# Side-chain replacements in a nanobody against ribosome hibernation promoting factor

The target, bacterial ribosome hibernation promoting factor: MQITISARHGHLSEGTQEKIREKVEKLRRIFDRLTAIEVTVDLENEDAPSLEIRASAEHAKDFVAANSAANVSTALDLVIPKIEQQLRKHKEKLTGHKQTSHKHIEMPGELGPATE

The starting nanobody: QVQLQESGGGLVQAGGSLRLSCTTSGRTYGVAVMSWFRQAPGEEREFVGAILWLSGVTDYADSVKGRFTISRDNAKNTFYLQMNSLKTEDTAVYYCAAGRGGRSLVESDYDYWGQGTQVTVSS

Backbone model:
């Protein structure tokens, strides 16, 4: 599994990068077919850094989440559970625990996920 | 609430180009991905492509790779679908959508949707 950590509009210390690596490596415990994890941190607003995780696996589209918080560590802790939820949902589909979704929902004037 | 508005649809000859726009307004709390979907009459809505909000990484359906490009204009709160080398099978209503996270191909993972814009490709 390849882990890539990058920063925009700033720099992450080696200690911060190592903490990020340690936490995202644990995602493999939920889904061991992960091939890559890309973490992007944007430091343009130093008071509210933004963090994105893109997790990739064979034969699956990417799992993505993002958030902002008062510091990078807190932002990471907000994003990780969102990725975990996606990985568990995908794993459940592979094991057949969950009913199939209705892929035939026709949506001229739809009521699906766009109603909020 | 995030509001999404598509524009730029119309009639175009096969081999031609169109650029669709999706303008966002309102709060974008926790938005991670922006996408285009399309639906032809009598068919299921299908994924066209996505762009990640922060990194700008794009992904496309195999049927449009190399012909369609997604981009974003930060200053205008707008993202675009540039469609080149259009084919008659590209005829559909095109929707923009925004999601807080999830697998980019699945429409149930998108929280906000536009009303759609018609693209018609004539031979």
């Amino acid at each position: 599994m390849q882990i890539t950590i990058s920063a925009r509009h700033g720099h992450l210390s080696e200690g911060t990068q190592e903490k990020i690596r340690e936490k995202v490596e644990k995602l493999r415990r939920i889904f061991d077919r992960l091939t890559a994890i890309e973490v992007t941190v944007d430091l343009e607003n130093e008071d509210a850094p933004s963090l994105e995780i893109r997790a990739s696996a064979e034969h699956a589209k990417d799992f993505v989440a993002a958030n902002s918080a008062a510091n990078v560590s807190t932002a990471l802790d907000l994003v990780i559970p969102k990725i975990e939820q996606q990985l568990r949902k995908h794993k459940e589909k592979l094991t057949g625990h969950k009913q199939t979704s209705h892929k035939h929902i026709e949506m001229p004037g739809e009521l699906g996920p766009a109603t909020e | 609430q995030v509001q999404l508005q598509e524009s730029g649809g119309g009639l175009v000859q096969a081999g031609g180009s169109l650029r669709l726009s999706c303008t966002t307004s309102g709060r974008t709390y926790g938005v991670a991905v922006m996408s285009w979907f399309r639906q032809a009459p009598g068919e299921e809505r299908e994924f066209v492509g996505a762009i990640l909000w922060l990194s700008g990484v794009t992904d496309y359906a195999d049927s449009v790779k190399g012909r369609f490009t997604i981009s974003r204009d930060n200053a205008k709160n707008t993202f675009y679908l540039q469609m080149n080398s259009l084919k008659t099978e590209d005829t559909a209503v095109y929707y923009c959508a925004a999601g807080r996270g999830g697998r980019s191909l699945v429409e149930s993972d998108y929280d906000y949707w536009g009303q759609g814009t018609q693209v018609t490709v004539s031979s």

The site lies mainly on the target's β-strands. In CDR2, binder Leu52 rests against target Glu52, Arg54 and Val64, while binder Leu54 covers target Asp42, Ser50, Leu51 and Glu52. Binder Ser55 hydrogen-bonds to target Arg8 and Glu52. From the other loops, binder Ala32 in CDR1 touches target Ala66, and the backbone of binder Gly102 in CDR3 bonds to Gln86 on a target helix.

Numbering is sequential along each chain and follows no antibody scheme. All structures here, and the effect of every replacement, come from computation rather than measurement. Each mutant is built on and compared with the incumbent, the best design so far.

## L54R

L54R versus the incumbent: predicted worse. Binder Leu54 lies across target Asp42, Ser50, Leu51 and Glu52, whereas the mutant cannot be placed reliably on the target. The nearby acids might seem to invite arginine, but the spot probably favors compact nonpolar packing over a long charged chain.

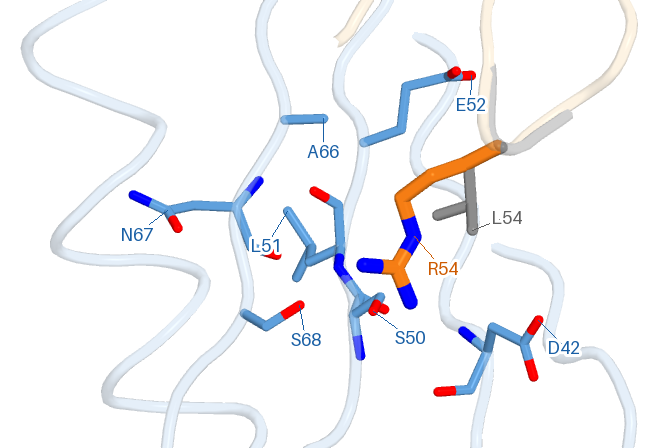
L54R overlaid on the earlier pose near target Asp42, Ser50 and Glu52, with the old side chain gray, the new one orange and target residues blue. Throughout, dashed lines are the polar contacts of just the one model drawn; the discussion ignores those that don't recur across predictions.

## L52D

L52D likely makes a looser binder than the incumbent. Binder Leu52 packs against target Glu52, Arg54 and Val64, and with aspartate no dependable complex emerges. Plausibly the shorter side chain leaves Val64 uncovered and brings negative charge too near Glu52.

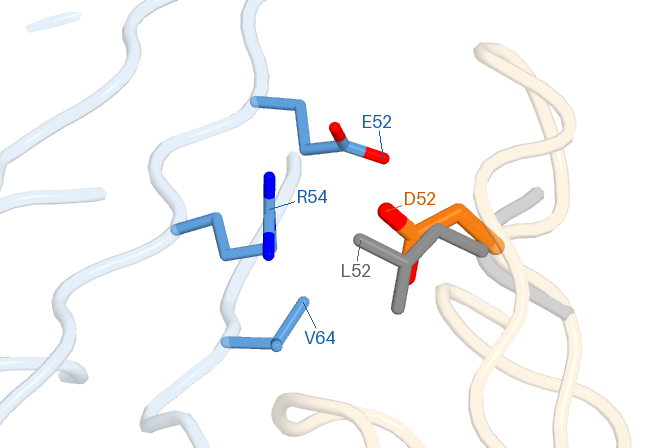
L52D overlaid on the earlier pose, with target Glu52, Arg54 and Val64.

## L105F

According to the prediction, L105F binds about as well as the incumbent. In CDR3, binder Leu105 only grazes target Lys61, while phenylalanine settles against it. The pose shifts and binder Arg103 also reaches Lys61, but binder Leu52 leaves target Glu52, and binder Ser55 loses target Arg8 and Thr40. Gains and losses seem to cancel, and leucine stays.

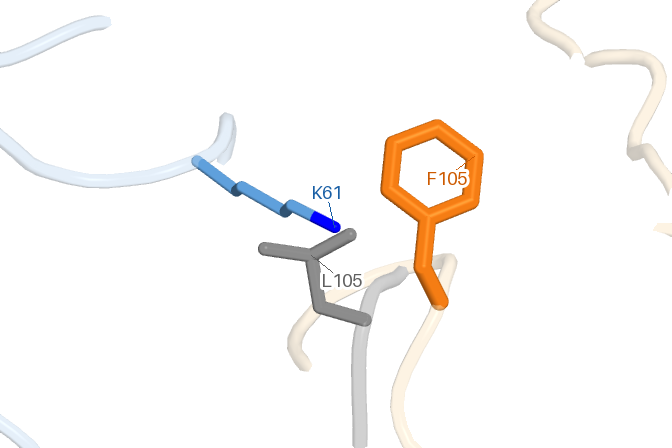
L105F beside target Lys61.

## L54K

Set against the incumbent, L54K is computed to be worse. Leucine's packing around target Ser50 and Glu52 gives way to an uncertain binding mode. Since lysine behaves like arginine, a flexible positive side chain looks like a poor substitute at this CDR2 position.

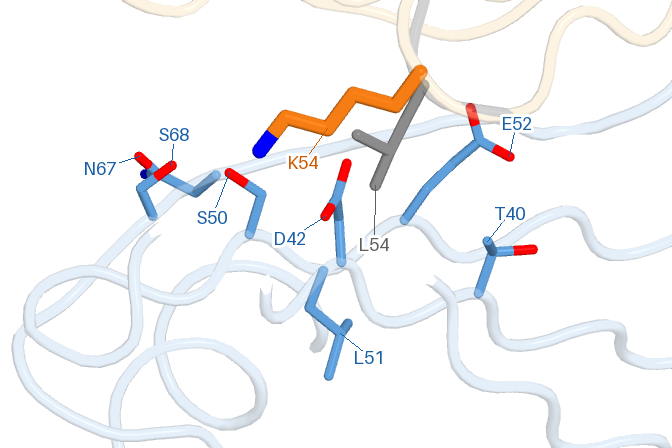
L54K overlaid on the earlier pose, with target Thr40, Asp42, Ser50 and Glu52.

## G102V

G102V is expected to loosen binding relative to the incumbent. Binder Gly102 offers its backbone to target Gln86, but the valine mutant has no trustworthy placement. Valine branches right next to the backbone and may restrict a CDR3 conformation that glycine adopts easily.

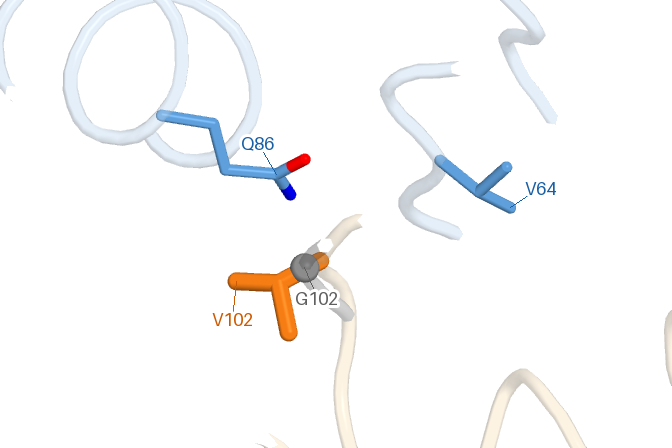
G102V overlaid on the earlier pose, with target Val64 and Gln86.

## L52K

The prediction has L52K binding worse than the incumbent. Leucine's contacts with target Glu52, Arg54 and Val64 are replaced by no convincing arrangement. With either charge disfavored at binder position 52, I infer that nonpolar packing matters more there than pairing with a charged neighbor.

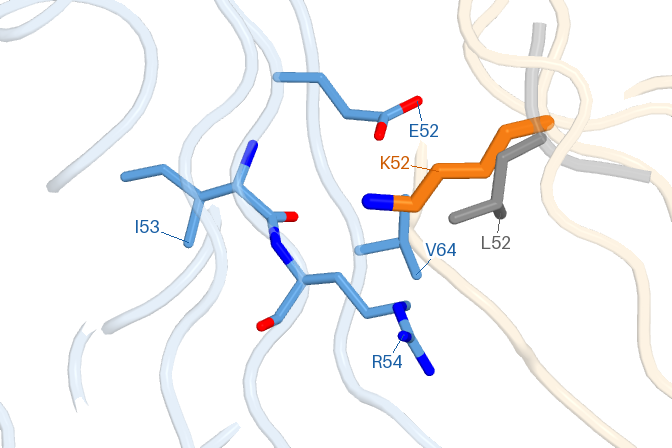
L52K overlaid on the earlier pose, with target Glu52, Arg54 and Val64.

## G102Y

G102Y versus the incumbent: predicted roughly equivalent. The pose shifts, and glycine's backbone bond to target Gln86 is exchanged for tyrosine packing on that residue and a backbone-to-backbone hydrogen bond with target Val64. The loop can apparently accommodate a ring, but without a clear gain glycine stays.

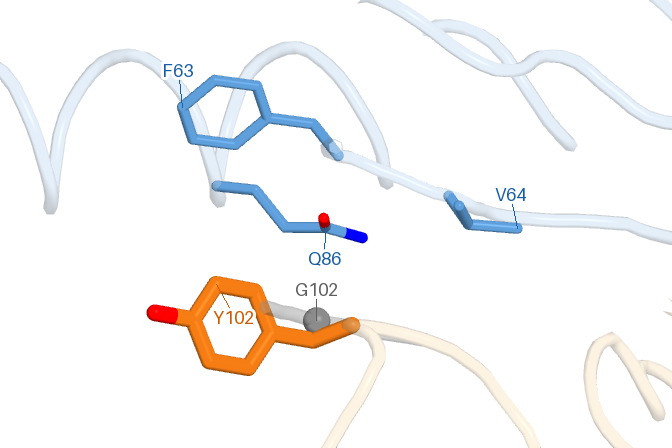
G102Y with target Phe63, Val64 and Gln86.

## R103Q

R103Q likely makes a tighter binder than the incumbent. In CDR3, binder Arg103 hardly reaches target Phe63 and Gln86. In a shifted pose, glutamine lies against target Lys61 and Phe63 and hydrogen-bonds to the Lys61 backbone. A shorter, neutral amide plausibly fits beside a lysine more comfortably than another positive charge does. R103Q is carried forward.

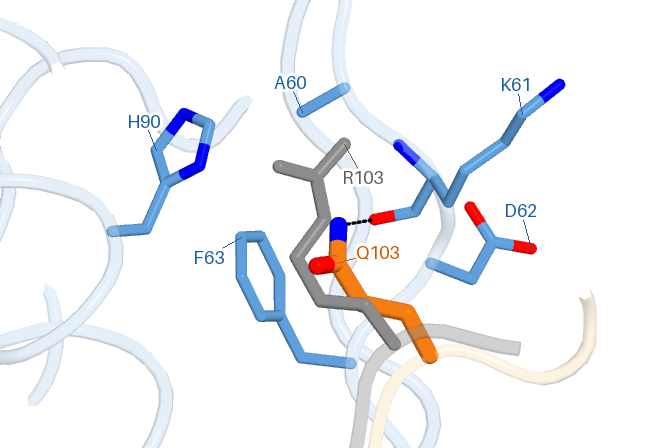
R103Q with target Lys61, Asp62 and Phe63.

## L54I

According to the prediction, L54I binds better than the incumbent. In the current pose, binder Leu54 contacts target Asp42, Ser50, Leu51 and Glu52, and its backbone bonds to target Arg8. Isoleucine instead sits on target Thr40, Ser50 and Glu52. Its branched shape may suit this strand surface better, even though some contacts are given up. L54I is kept.

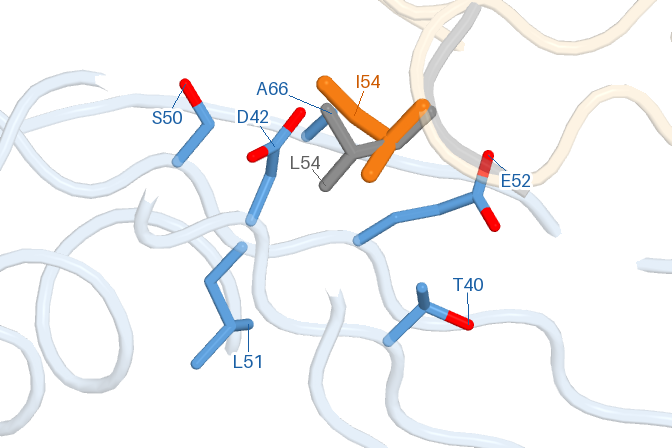
L54I with target Thr40, Asp42, Ser50 and Glu52.

## S55I

Set against the incumbent, S55I is computed to be far worse. Binder Ser55 tucks against target Thr40 and hydrogen-bonds to target Glu52, while the mutant finds no reliable docking. Isoleucine removes the hydroxyl and adds bulk, and either could account for the drop.

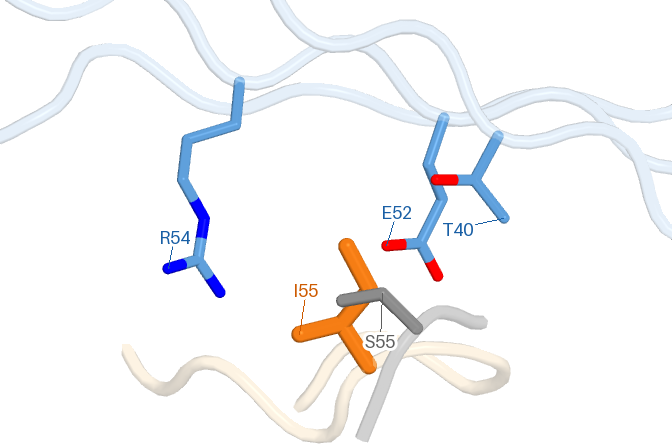
S55I with target Thr40, Glu52 and Arg54.

## L105D

L105D is expected to bind far more tightly than the incumbent. Both leucine and aspartate at this CDR3 position lean on target Lys61, so the contacts alone do not explain so large a gain. A negative charge near the lysine is a reasonable guess, though no salt bridge is seen. L105D joins the incumbent.

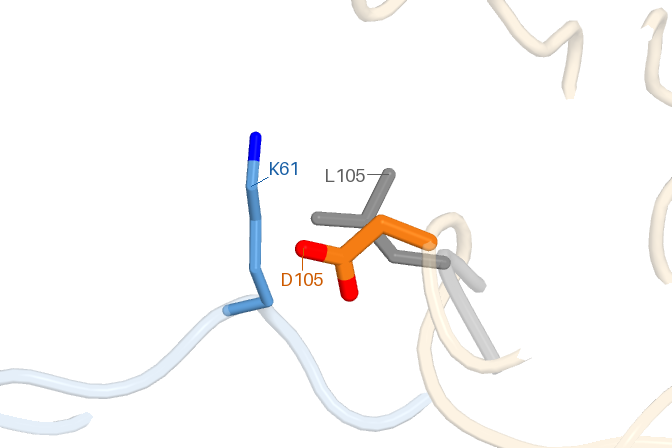
L105D beside target Lys61.

## S104G

The prediction has S104G binding worse than the incumbent. Binder Ser104 merely brushes target Lys61, and glycine makes no lasting contact. So little changes at the interface that the cost may come from a floppier CDR3. Serine stays.

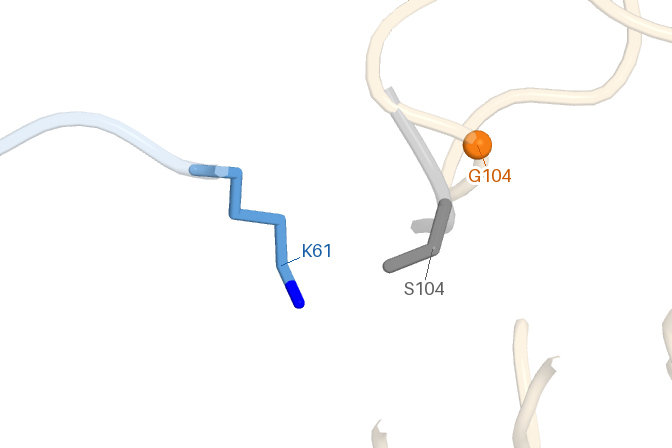
S104G near target Lys61.

## D109E

D109E versus the incumbent: predicted about the same. Neither acid at this CDR3 position engages the target consistently, and the charge is preserved, which probably explains the indifference. Aspartate stays.

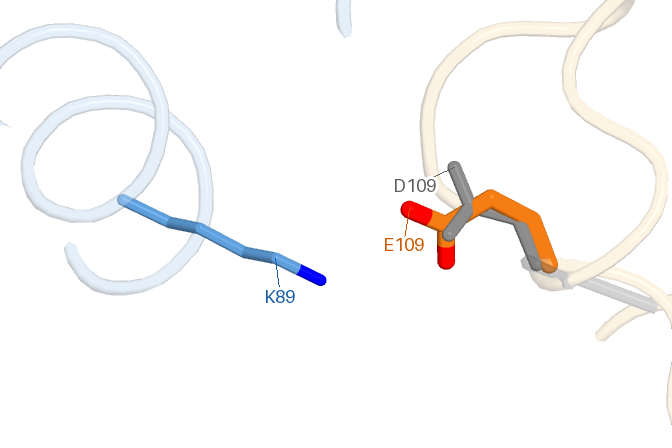
D109E with target Lys89.

## V33F/W53R/I54V

V33F/W53R/I54V likely makes a tighter binder than the incumbent. In CDR1, binder Phe33 reaches target Val64, where Val33 had no stable partner. In CDR2, binder Trp53 only skims target Glu52, whereas Arg53 hydrogen-bonds to target Ser68. Binder Val54 keeps target Thr40, Ser50 and Glu52 but drops the contact that isoleucine makes with target Leu51 in the incumbent.

Elsewhere, binder Tyr29 gains packing on target Ala48 and a backbone pairing with target Ser68. Binder Ala32 trades target Ala66 for Val64, and binder Leu52 loses target Arg54. Fuller engagement of CDR1 may be the benefit, but no single replacement can take the credit. All three are carried forward.

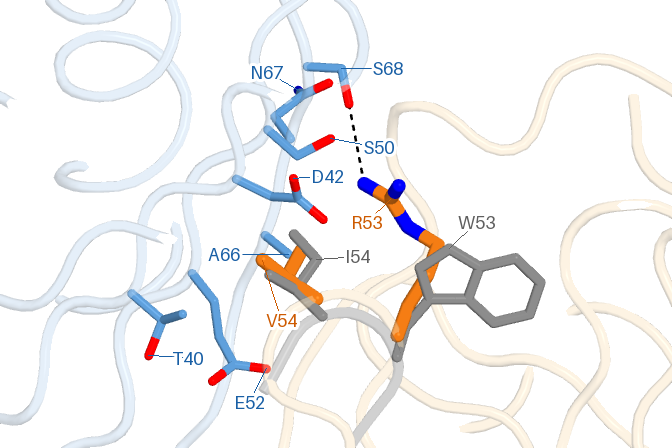
I54V and W53R with target Thr40, Ser50, Glu52 and Ser68.

## R53W/V54I/Q103R

According to the prediction, R53W/V54I/Q103R binds far worse than the incumbent. Binder Trp53 gives up the bond to target Ser68, while binder Ile54 touches the same residues as valine. Binder Arg103 still lies on target Lys61 and Phe63, but loses the bond to the Lys61 backbone and brings its positive charge near target Lys93.

The recently gained contacts of binder Tyr29 and Ala32 also disappear, so binder Phe33, which is still present, cannot hold them in this background. The lost hydrogen bonds and charge repulsion are plausible causes, though their shares cannot be separated.

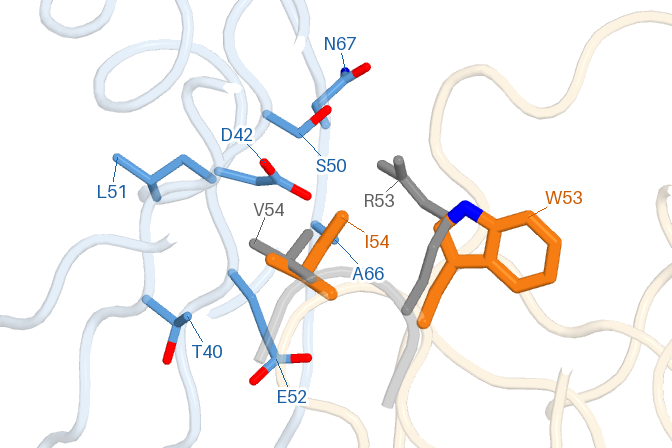
V54I and R53W with target Thr40, Ser50 and Glu52.

## G102R

Set against the incumbent, G102R is computed to be far worse. Binder Gly102 now pairs its backbone with that of target Val64. Arginine keeps this bond, adds others to the backbones of target Lys61 and Asp62, and lies along target Phe63 and Gln86. However, binder Ala32 and Phe33 come off target Val64, and binder Val57 leaves target Arg54. The local gains seem to come at the expense of the other loops.

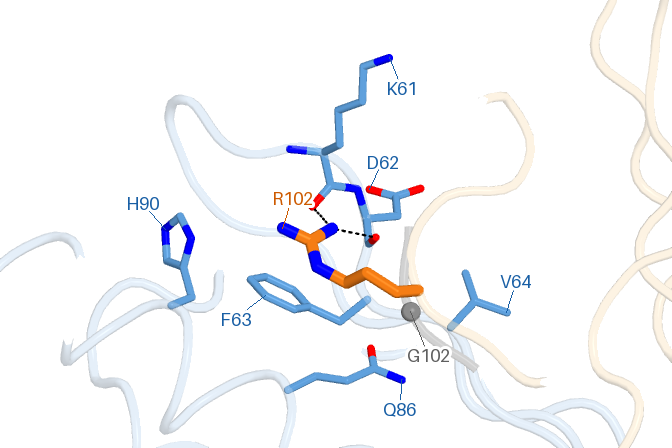
G102R with target Lys61, Asp62, Phe63, Val64 and Gln86.

## G102Y on the current incumbent

Here G102Y likely makes a looser binder than the incumbent. Tyrosine preserves the backbone pairing with target Val64 and adds packing on target Phe63 and Gln86, while binder Asp105 gains a salt bridge to target Lys61. Against that, binder Ala32 loses Val64, binder Arg100 loses its backbone bond to target Lys82, and binder Gln103 loses its bond to the Lys61 backbone. The same replacement was neutral earlier, which suggests that the ring's cost depends on the contacts around it.

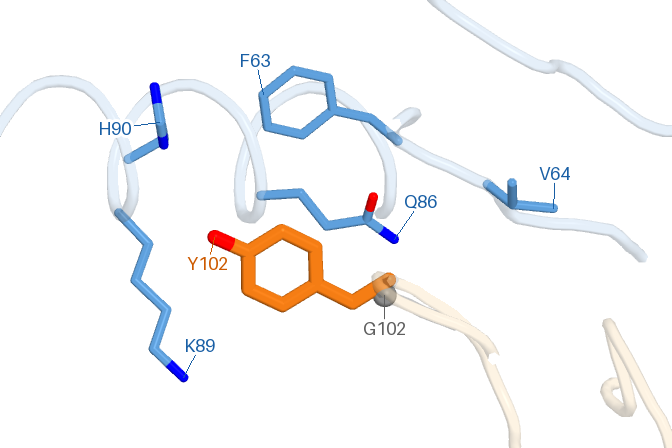
G102Y with target Phe63, Val64, Gln86 and His90.

## A32W/L52Y/V54Y

The prediction has A32W/L52Y/V54Y binding far worse than the incumbent. Binder Trp32 meets target Ala66 and Asn67 instead of Val64 and Ala65. Binder Tyr52 keeps target Val64 but swaps Glu52 for Arg54. Binder Tyr54 loses target Thr40, adds Asp42 and Ala66, and bonds through its backbone to target Arg8 and Glu52.

Meanwhile, binder Tyr29 loses target Ala48 and Ser68, including the backbone pairing. The combined bulk may displace CDR1, but no one ring can be blamed. The incumbent stands.

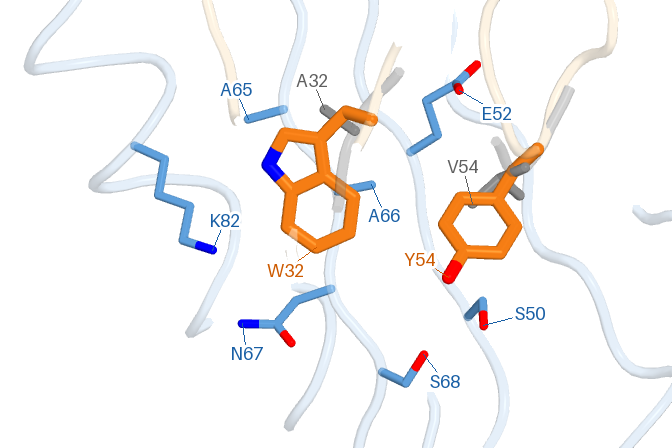
V54Y and A32W with target Ser50, Glu52, Ala66 and Asn67.

## The best design and what the target favors

The best design carries V33F/W53R/L54V/R103Q/L105D relative to the start. It is predicted to be far better than the starting nanobody, and its interface is modelled with confidence.

Its sequence: QVQLQESGGGLVQAGGSLRLSCTTSGRTYGVAFMSWFRQAPGEEREFVGAILRVSGVTDYADSVKGRFTISRDNAKNTFYLQMNSLKTEDTAVYYCAAGRGGQSDVESDYDYWGQGTQVTVSS

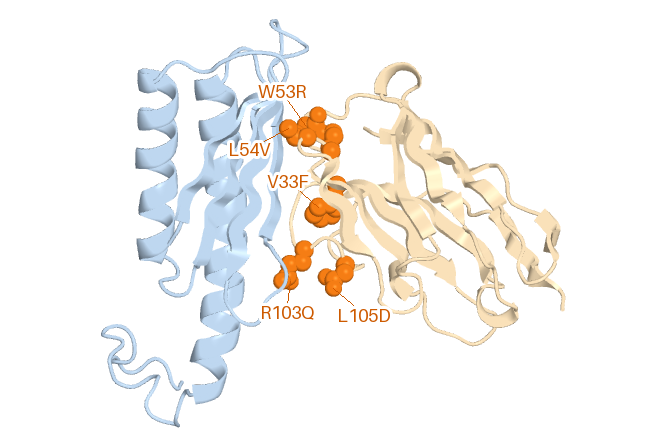
The whole final complex, with the target pale blue, the binder pale orange and side chains that differ from the start as orange spheres.

In CDR2, the predictions favor modest side chains on the target's strands: leucine at binder position 52 against target Glu52 and Val64, valine or isoleucine at 54 over target Thr40, Ser50 and Glu52, and serine at 55 to bond with Glu52. They disfavor either charge at 52, positive charge at 54 and isoleucine at 55.

In CDR3, they favor glycine at binder position 102, paired with the backbone of target Val64, followed by neutral glutamine at 103, serine at 104 and acidic aspartate at 105 around target Lys61. Binder Phe33 and Arg53 are favored as a set with Val54, in a pose where CDR1 covers target Val64 and binder Tyr29 pairs with the backbone of target Ser68.

The predictions argue against bulk at binder position 102, and against large rings at 32, 52 and 54 together. Such side chains can make new contacts of their own while the binder loses others elsewhere, so judge each replacement by what happens to all three loops.